Side-chain swaps in a minibinder against mycothiol acetyltransferase

This site on mycothiol acetyltransferase from Bacillaceae poses a problem of mixed chemistry. Hydrophobic side chains lie among charged and polar ones across helices, strands and loops, so a binder has to cover oily surface while offering partners to the polar groups it takes away from water.

The target sequence is: MNYHVRLAEETDIGAVQRIVCQSWHDTYEGIIPRSIQDAFLNKSYSNQTMLQRIELSSLYVVESDKRIEGFANFSRVSEKGISTLYAIYLYPDTQGNGMGTALLEYGIEDLKPAFIQLNVEKENAKGMAFYKARGFKIISEFTEDLSGHTLHTCTMELEVNRSSN

The starting design, a helical minibinder of 77 residues, is: MKLTKEEFLKILLRRLARRYLNIEISDEEVEKFMELLNSDGEEELLDAFLDFAEKYGVSFEDAFMVFVRLRRAKEQQ

All structures and binding outcomes here come from computation, and none was measured. Each step makes a few swaps in the template, meaning the best design so far, and is compared with it.

What do L16I, L50F and Q76V do to the starting design? They bring a predicted loss and are dropped. In the template, Leu50 rests against the target's Phe40 and Lys43, Gln76 meets target His149, and Leu16 grazes target Phe142. A ring at position 50 may be too bulky, but the variant cannot be placed reliably, so the cause stays open.

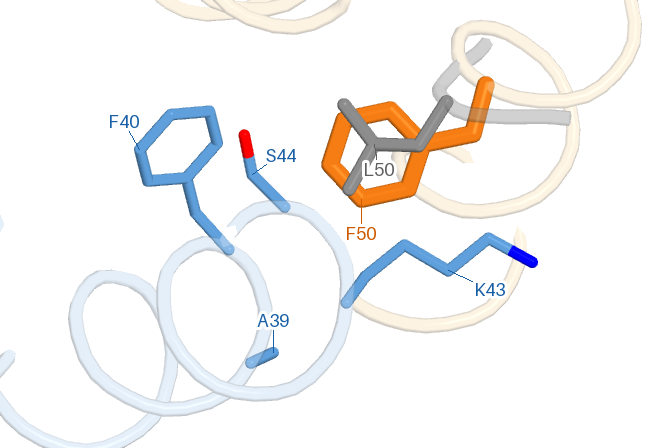
L50F is shown with the old side chain in gray, the new one in orange, and target Ala39, Phe40, Lys43 and Ser44 in blue. Dashes in these pictures mark polar contacts in a single prediction; the description keeps to bonds found in a majority of the models.

How do E43D and M65R fare? The pair gives a predicted gain and becomes the template. Met65, in the binder's fourth helix, hardly reached target Glu121. Arg65 forms a salt bridge with it, lies against target Asn119 and hydrogen-bonds to that residue's backbone. The binder's shorter Asp43 draws back from target Ala39, so the new charge pairing is the likelier source of the gain.

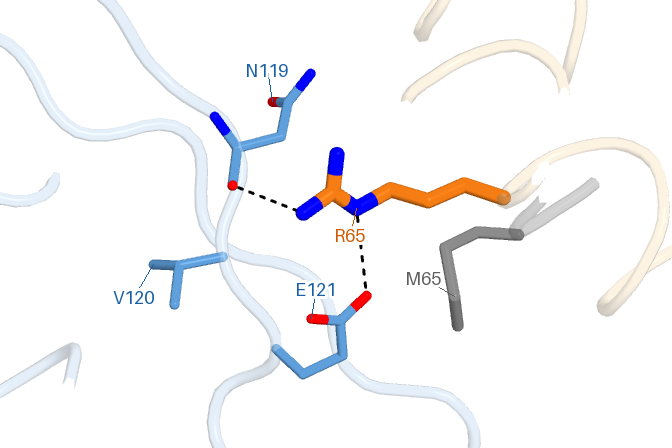
M65R is shown with target Asn119, Val120 and Glu121.

What follows from F8Q, F60Y and D62N? A predicted loss follows, and the template stands. Binder Tyr60 keeps the old ring's contacts and adds a hydrogen bond to target Gln52, while binder Asn62 still bonds to target Asn119. The binder's first helix, however, loses contacts with target Ser140 and Phe142. Its position 8 has no lasting target contact either way, so Phe8 may support that helix from within.

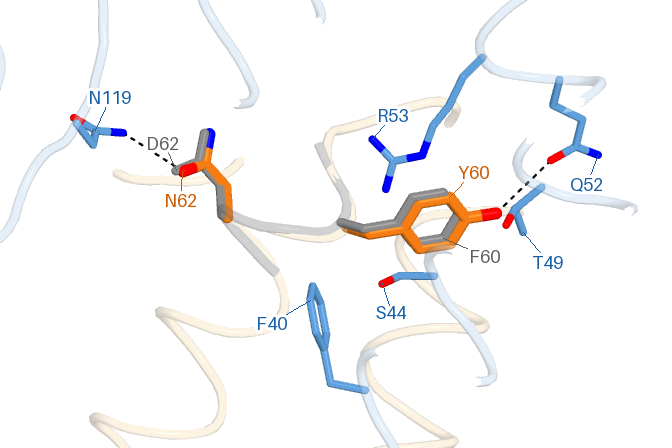
F60Y and D62N appear among target Phe40, Ser44, Thr49, Gln52, Arg53 and Asn119.

What happens with R19H and F64L? The predicted loss is large, and neither is kept. Binder Arg19 was hydrogen-bonded to Ser140 and Thr155 on the target's strands, and binder Phe64 sat among target Trp24, Ile32, Ile36 and Phe40. Smaller replacements plausibly weaken both patches at once, though there is no dependable model of the variant complex to confirm it.

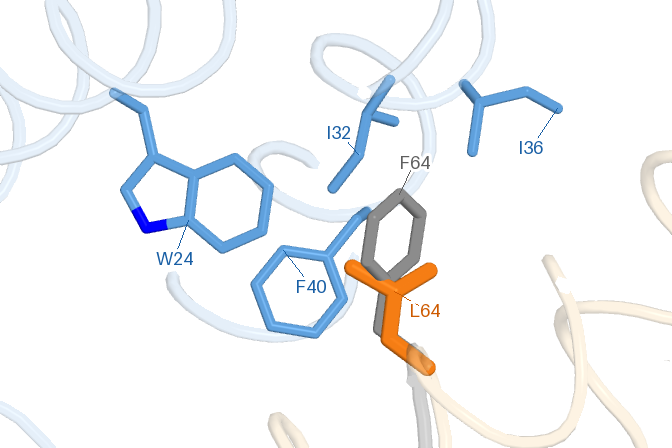
F64L is drawn with target Trp24, Ile32, Ile36 and Phe40.

Where do E54T and R72Q lead? They lead to a predicted loss and are set aside. Binder Glu54 hydrogen-bonded to target Gln52, which the short threonine does not reach. Binder Arg72 lay against target His149 and Leu151, whereas glutamine only skims that loop. A new salt bridge from binder Asp47 to target Lys43 apparently cannot offset these changes and the loss of binder Arg19's hydrogen bonds.

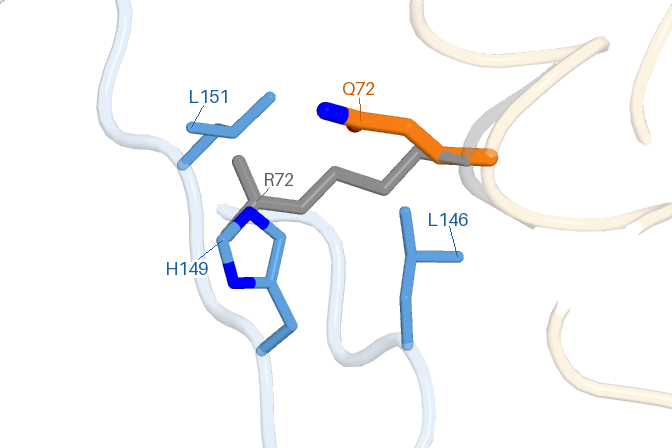
R72Q is shown beside target Leu146, His149 and Leu151.

How does the template respond to R65P and F67E? It suffers a large predicted loss, so both are discarded. Proline cannot reproduce binder Arg65's bonds to target Asn119 and Glu121, and it tends to break helices. Glutamate at 67 puts a charge where a ring lightly touched the target's hydrophobic Ile36. Either could do harm, and the variant's placement is uncertain.

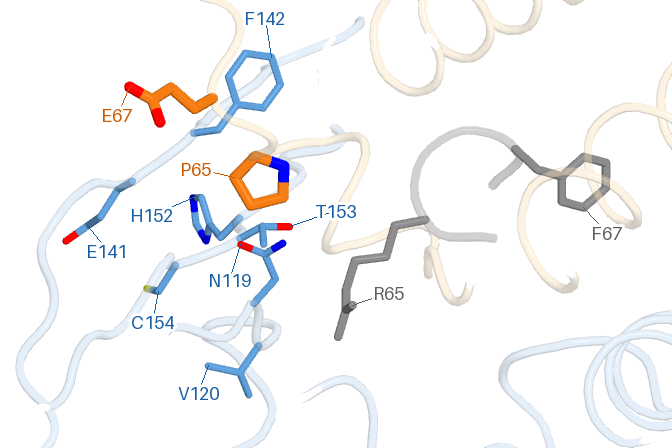
R65P and F67E are laid onto the template's pose, with target residues including Asn119, Phe142 and Thr153.

What comes of R19Y and D43V? This step yields a predicted gain, and both carry forward. Like the arginine, binder Tyr19 touches target Phe142 and hydrogen-bonds to Thr155. It gives up the bond to target Ser140 but adds one to the Phe142 backbone and lies against Glu141 and Thr153. A ring with a polar tip seems to suit this mixed surface. Binder Val43 makes only light contact, but removes a charge near target Ile36 and Ala39.

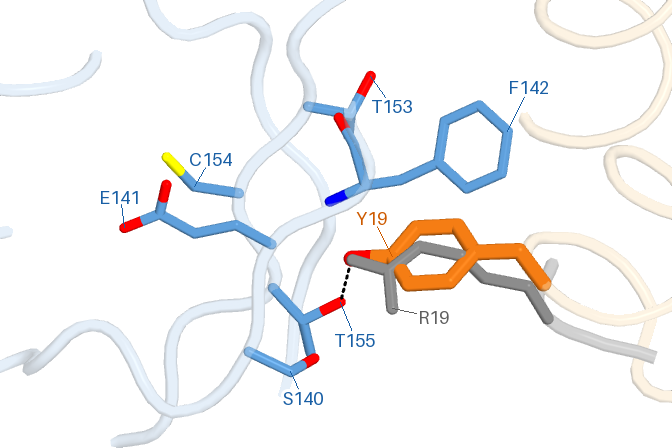
R19Y appears with target Ser140, Glu141, Phe142, Thr153 and Thr155.

What is the effect of Y19H with L50D? It is a large predicted loss, leaving the template as it was. Histidine lacks the reach of binder Tyr19, and aspartate puts a charge where binder Leu50 covered target Phe40. Target Lys43 is nearby, but a possible salt bridge may not repay the lost hydrophobic contact. With no trustworthy structure for the variant, this remains inference.

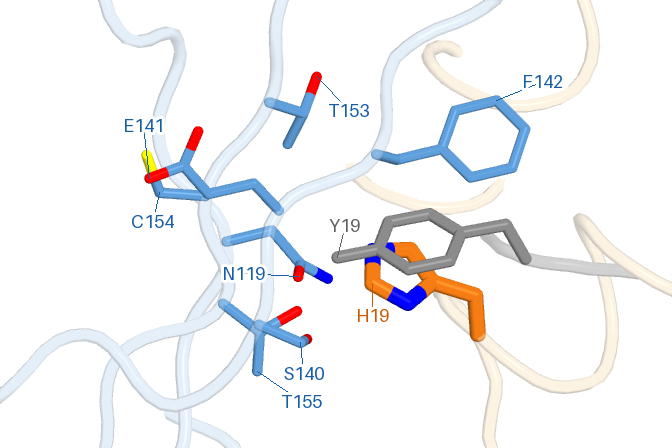
Y19H is drawn with target residues including Ser140, Phe142, Thr153 and Thr155.

And L50Y together with E61Y? A large predicted loss rules the pair out. Binder Glu61 touches the target's Phe40, hydrogen-bonds to its Tyr45 and pairs with its Arg53. Tyrosine removes that charge, and a second new ring at position 50 may crowd the same Phe40. The variant finds no clear binding position, so the two effects cannot be examined.

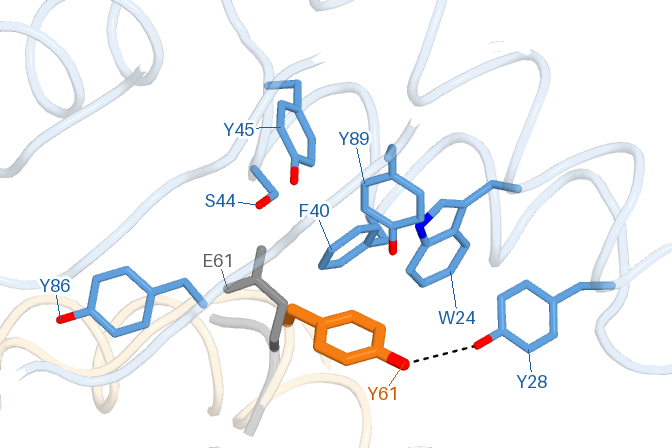
E61Y is shown among target residues including Trp24, Phe40, Tyr45 and Tyr86.

How do R15K and A73V compare with the template? Predicted binding is essentially unchanged, and the template stays. Binder Lys15 lacks the arginine's salt bridge to target Glu144 and only brushes Phe142, while binder Val73 loses the alanine's contact with target Leu146. These loop contacts appear to contribute little.

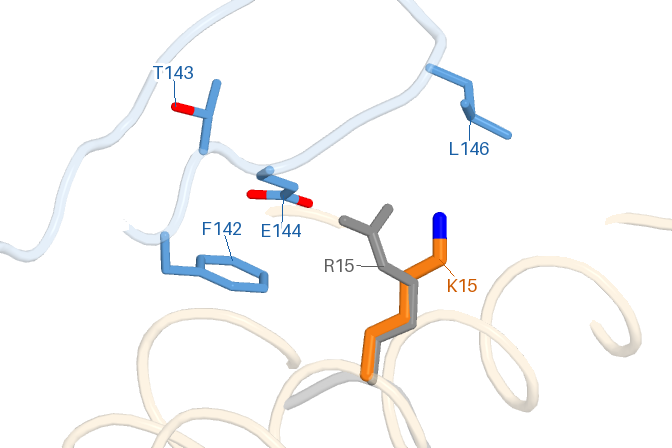
R15K appears beside target Phe142, Thr143, Glu144 and Leu146.

What do F60T and F64M bring? They bring a predicted loss and are not adopted. Binder Thr60 trades the ring's packing against target Phe40, Ser44 and Thr49 for hydrogen bonds to Ser44 and Arg53. Binder Met64 stays in the target's hydrophobic cluster but no longer reaches Ile36. The new polar bonds seem not to replace the surface that the two rings covered.

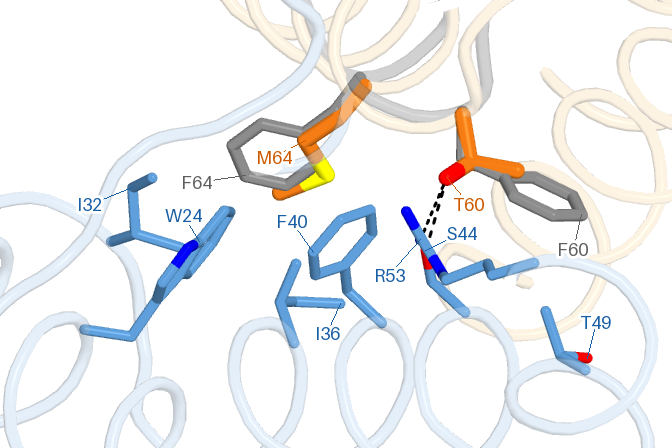
F64M and F60T are drawn with target Trp24, Ile32, Ile36, Phe40, Ser44, Thr49 and Arg53.

How does the step with F67I and A73W turn out? It ends in a large predicted loss, and the template is retained. Binder Ile67 lets go of target Ile36, and binder Trp73 meets target His149 where alanine met Leu146. The bulky indole may sit awkwardly against this loop, but such modest contact changes do not explain the size of the loss.

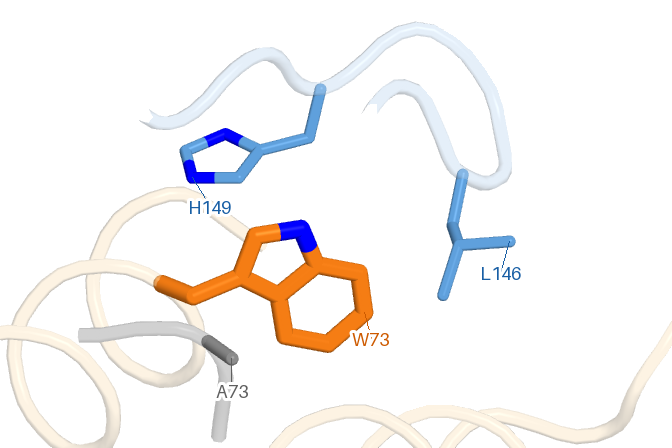
A73W is shown with target Leu146 and His149.

What about K32R, V43F and Q76A? A predicted gain makes this the new template. Binder Phe43 settles against target Ser35, Ile36 and Ala39, which valine only grazed. Binder position 32 stays out of contact, Ala76 gives up the glutamine's hydrogen bond to target His149, and binder Arg15 loses its salt bridge. Fuller coverage of the target helix is a plausible cause, though no swap is isolated.

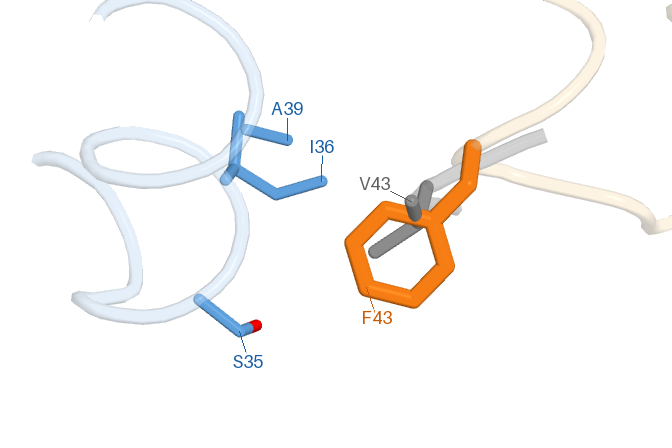
V43F appears with target Ser35, Ile36 and Ala39.

What results from V68L and R69K? The result is a predicted gain, and both join the template. Binder Leu68 reaches target Ile32, which valine did not, extending the hydrophobic contact beside binder Phe64. Binder Lys69 keeps the hydrogen bond to target Thr153 but loses the arginine's salt bridges to Glu121 and Glu144. The added packing may outweigh those charge pairs.

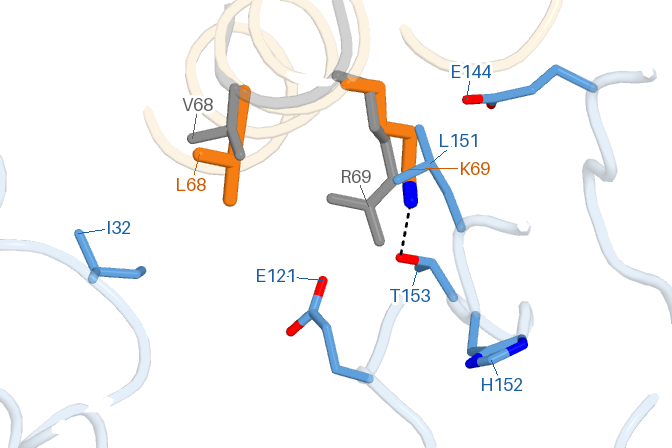
R69K and V68L are shown with target residues including Ile32, Glu121, Glu144 and Thr153.

Where do I23V, F43V and D47M leave the design? They leave predicted binding about level and are not taken up. Binder Val43 holds only target Ser35, while binder Met47 gains contact with target Lys43, which loses its salt bridge to binder Asp51. Binder position 23 remains off the interface. Packing gained in one place may balance what is surrendered in another.

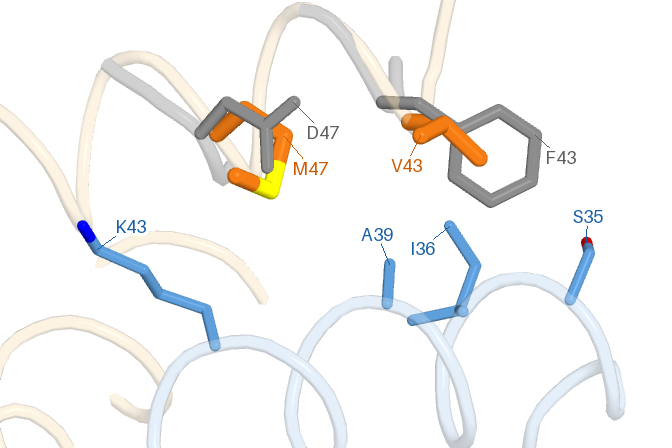
F43V and D47M are drawn beside target Ser35, Ile36, Ala39 and Lys43.

How do Y19V and F64L perform? They produce a predicted loss, so the template holds. Binder Val19 loses the tyrosine's hold on target Ser140, Phe142 and Thr155. Binder Leu64 still touches target Trp24 and Phe40 but misses Ile32 and Ile36. Both side chains look too small for their sites, although their shares of the loss cannot be separated.

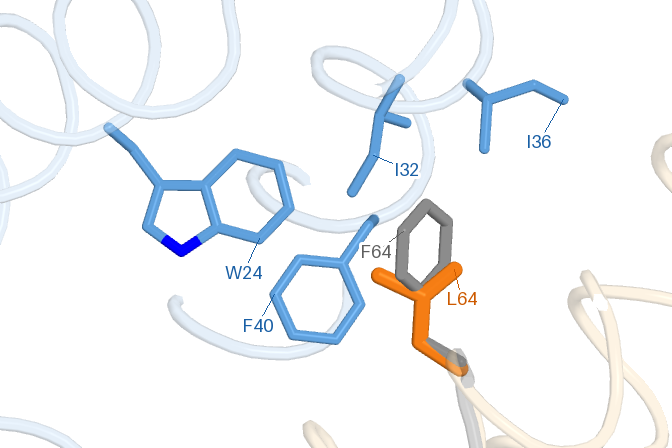
F64L appears among target Trp24, Ile32, Ile36 and Phe40.

What do Y20P and F60P change? They cause a large predicted loss and are rejected. Binder Pro20 keeps contact with target Asn119 but loses Phe142 and Thr153, and binder Pro60 keeps target Ser44 but loses Thr49. The salt bridge from binder Arg65 to target Glu121 also disappears, suggesting that the prolines disturb their helices as well as removing rings.

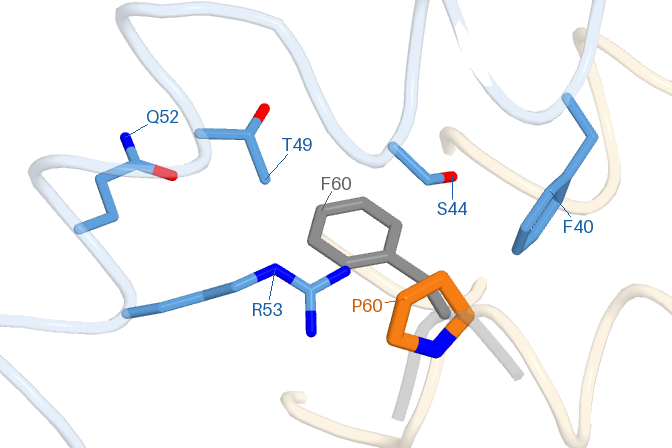
F60P is shown with target Phe40, Ser44, Thr49, Gln52 and Arg53.

The best design overall is the template formed by the V68L and R69K step, a large predicted gain over the start with a confidently modelled interface. Its net swaps are R19Y, K32R, E43F, M65R, V68L, R69K and Q76A.

Its sequence is: MKLTKEEFLKILLRRLARYYLNIEISDEEVERFMELLNSDGEFELLDAFLDFAEKYGVSFEDAFRVFLKLRRAKEAQ

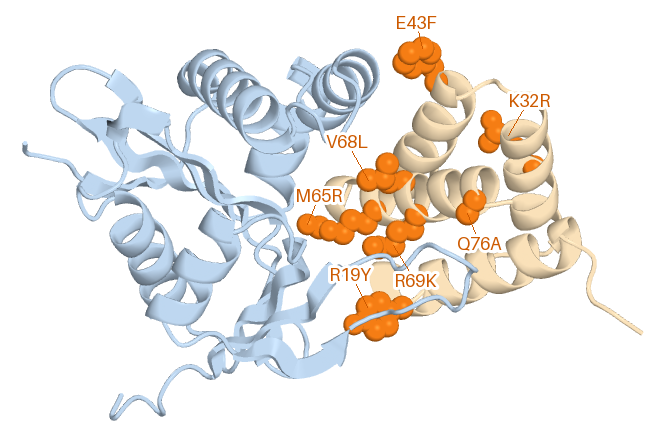
The whole final complex has the target in pale blue, the binder in pale orange, and the side chains that differ from the start as orange spheres.

What does this target want from a binder? Because swaps always came in groups, each preference is an inference. On the target's helical side, the predictions favor hydrophobic coverage: binder Phe64 among target Trp24, Ile32, Ile36 and Phe40, with leucines at binder positions 50 and 68 and phenylalanines at 60 and, less strictly, 43. Along the target's strands and Phe142, they favor tyrosines at binder positions 19 and 20. They also favor matched polar partners, with binder Arg65 facing target Asn119 and Glu121, binder Glu61 facing target Tyr45 and Arg53, and binder Glu54 reaching target Gln52.

Salt bridges to target Glu144 appear dispensable. The predictions disfavor designs that shrink binder position 19 or 64, put a ring or a negative charge at 50, combine a smaller 67 with a bulky 73, or place proline in the contacting helices.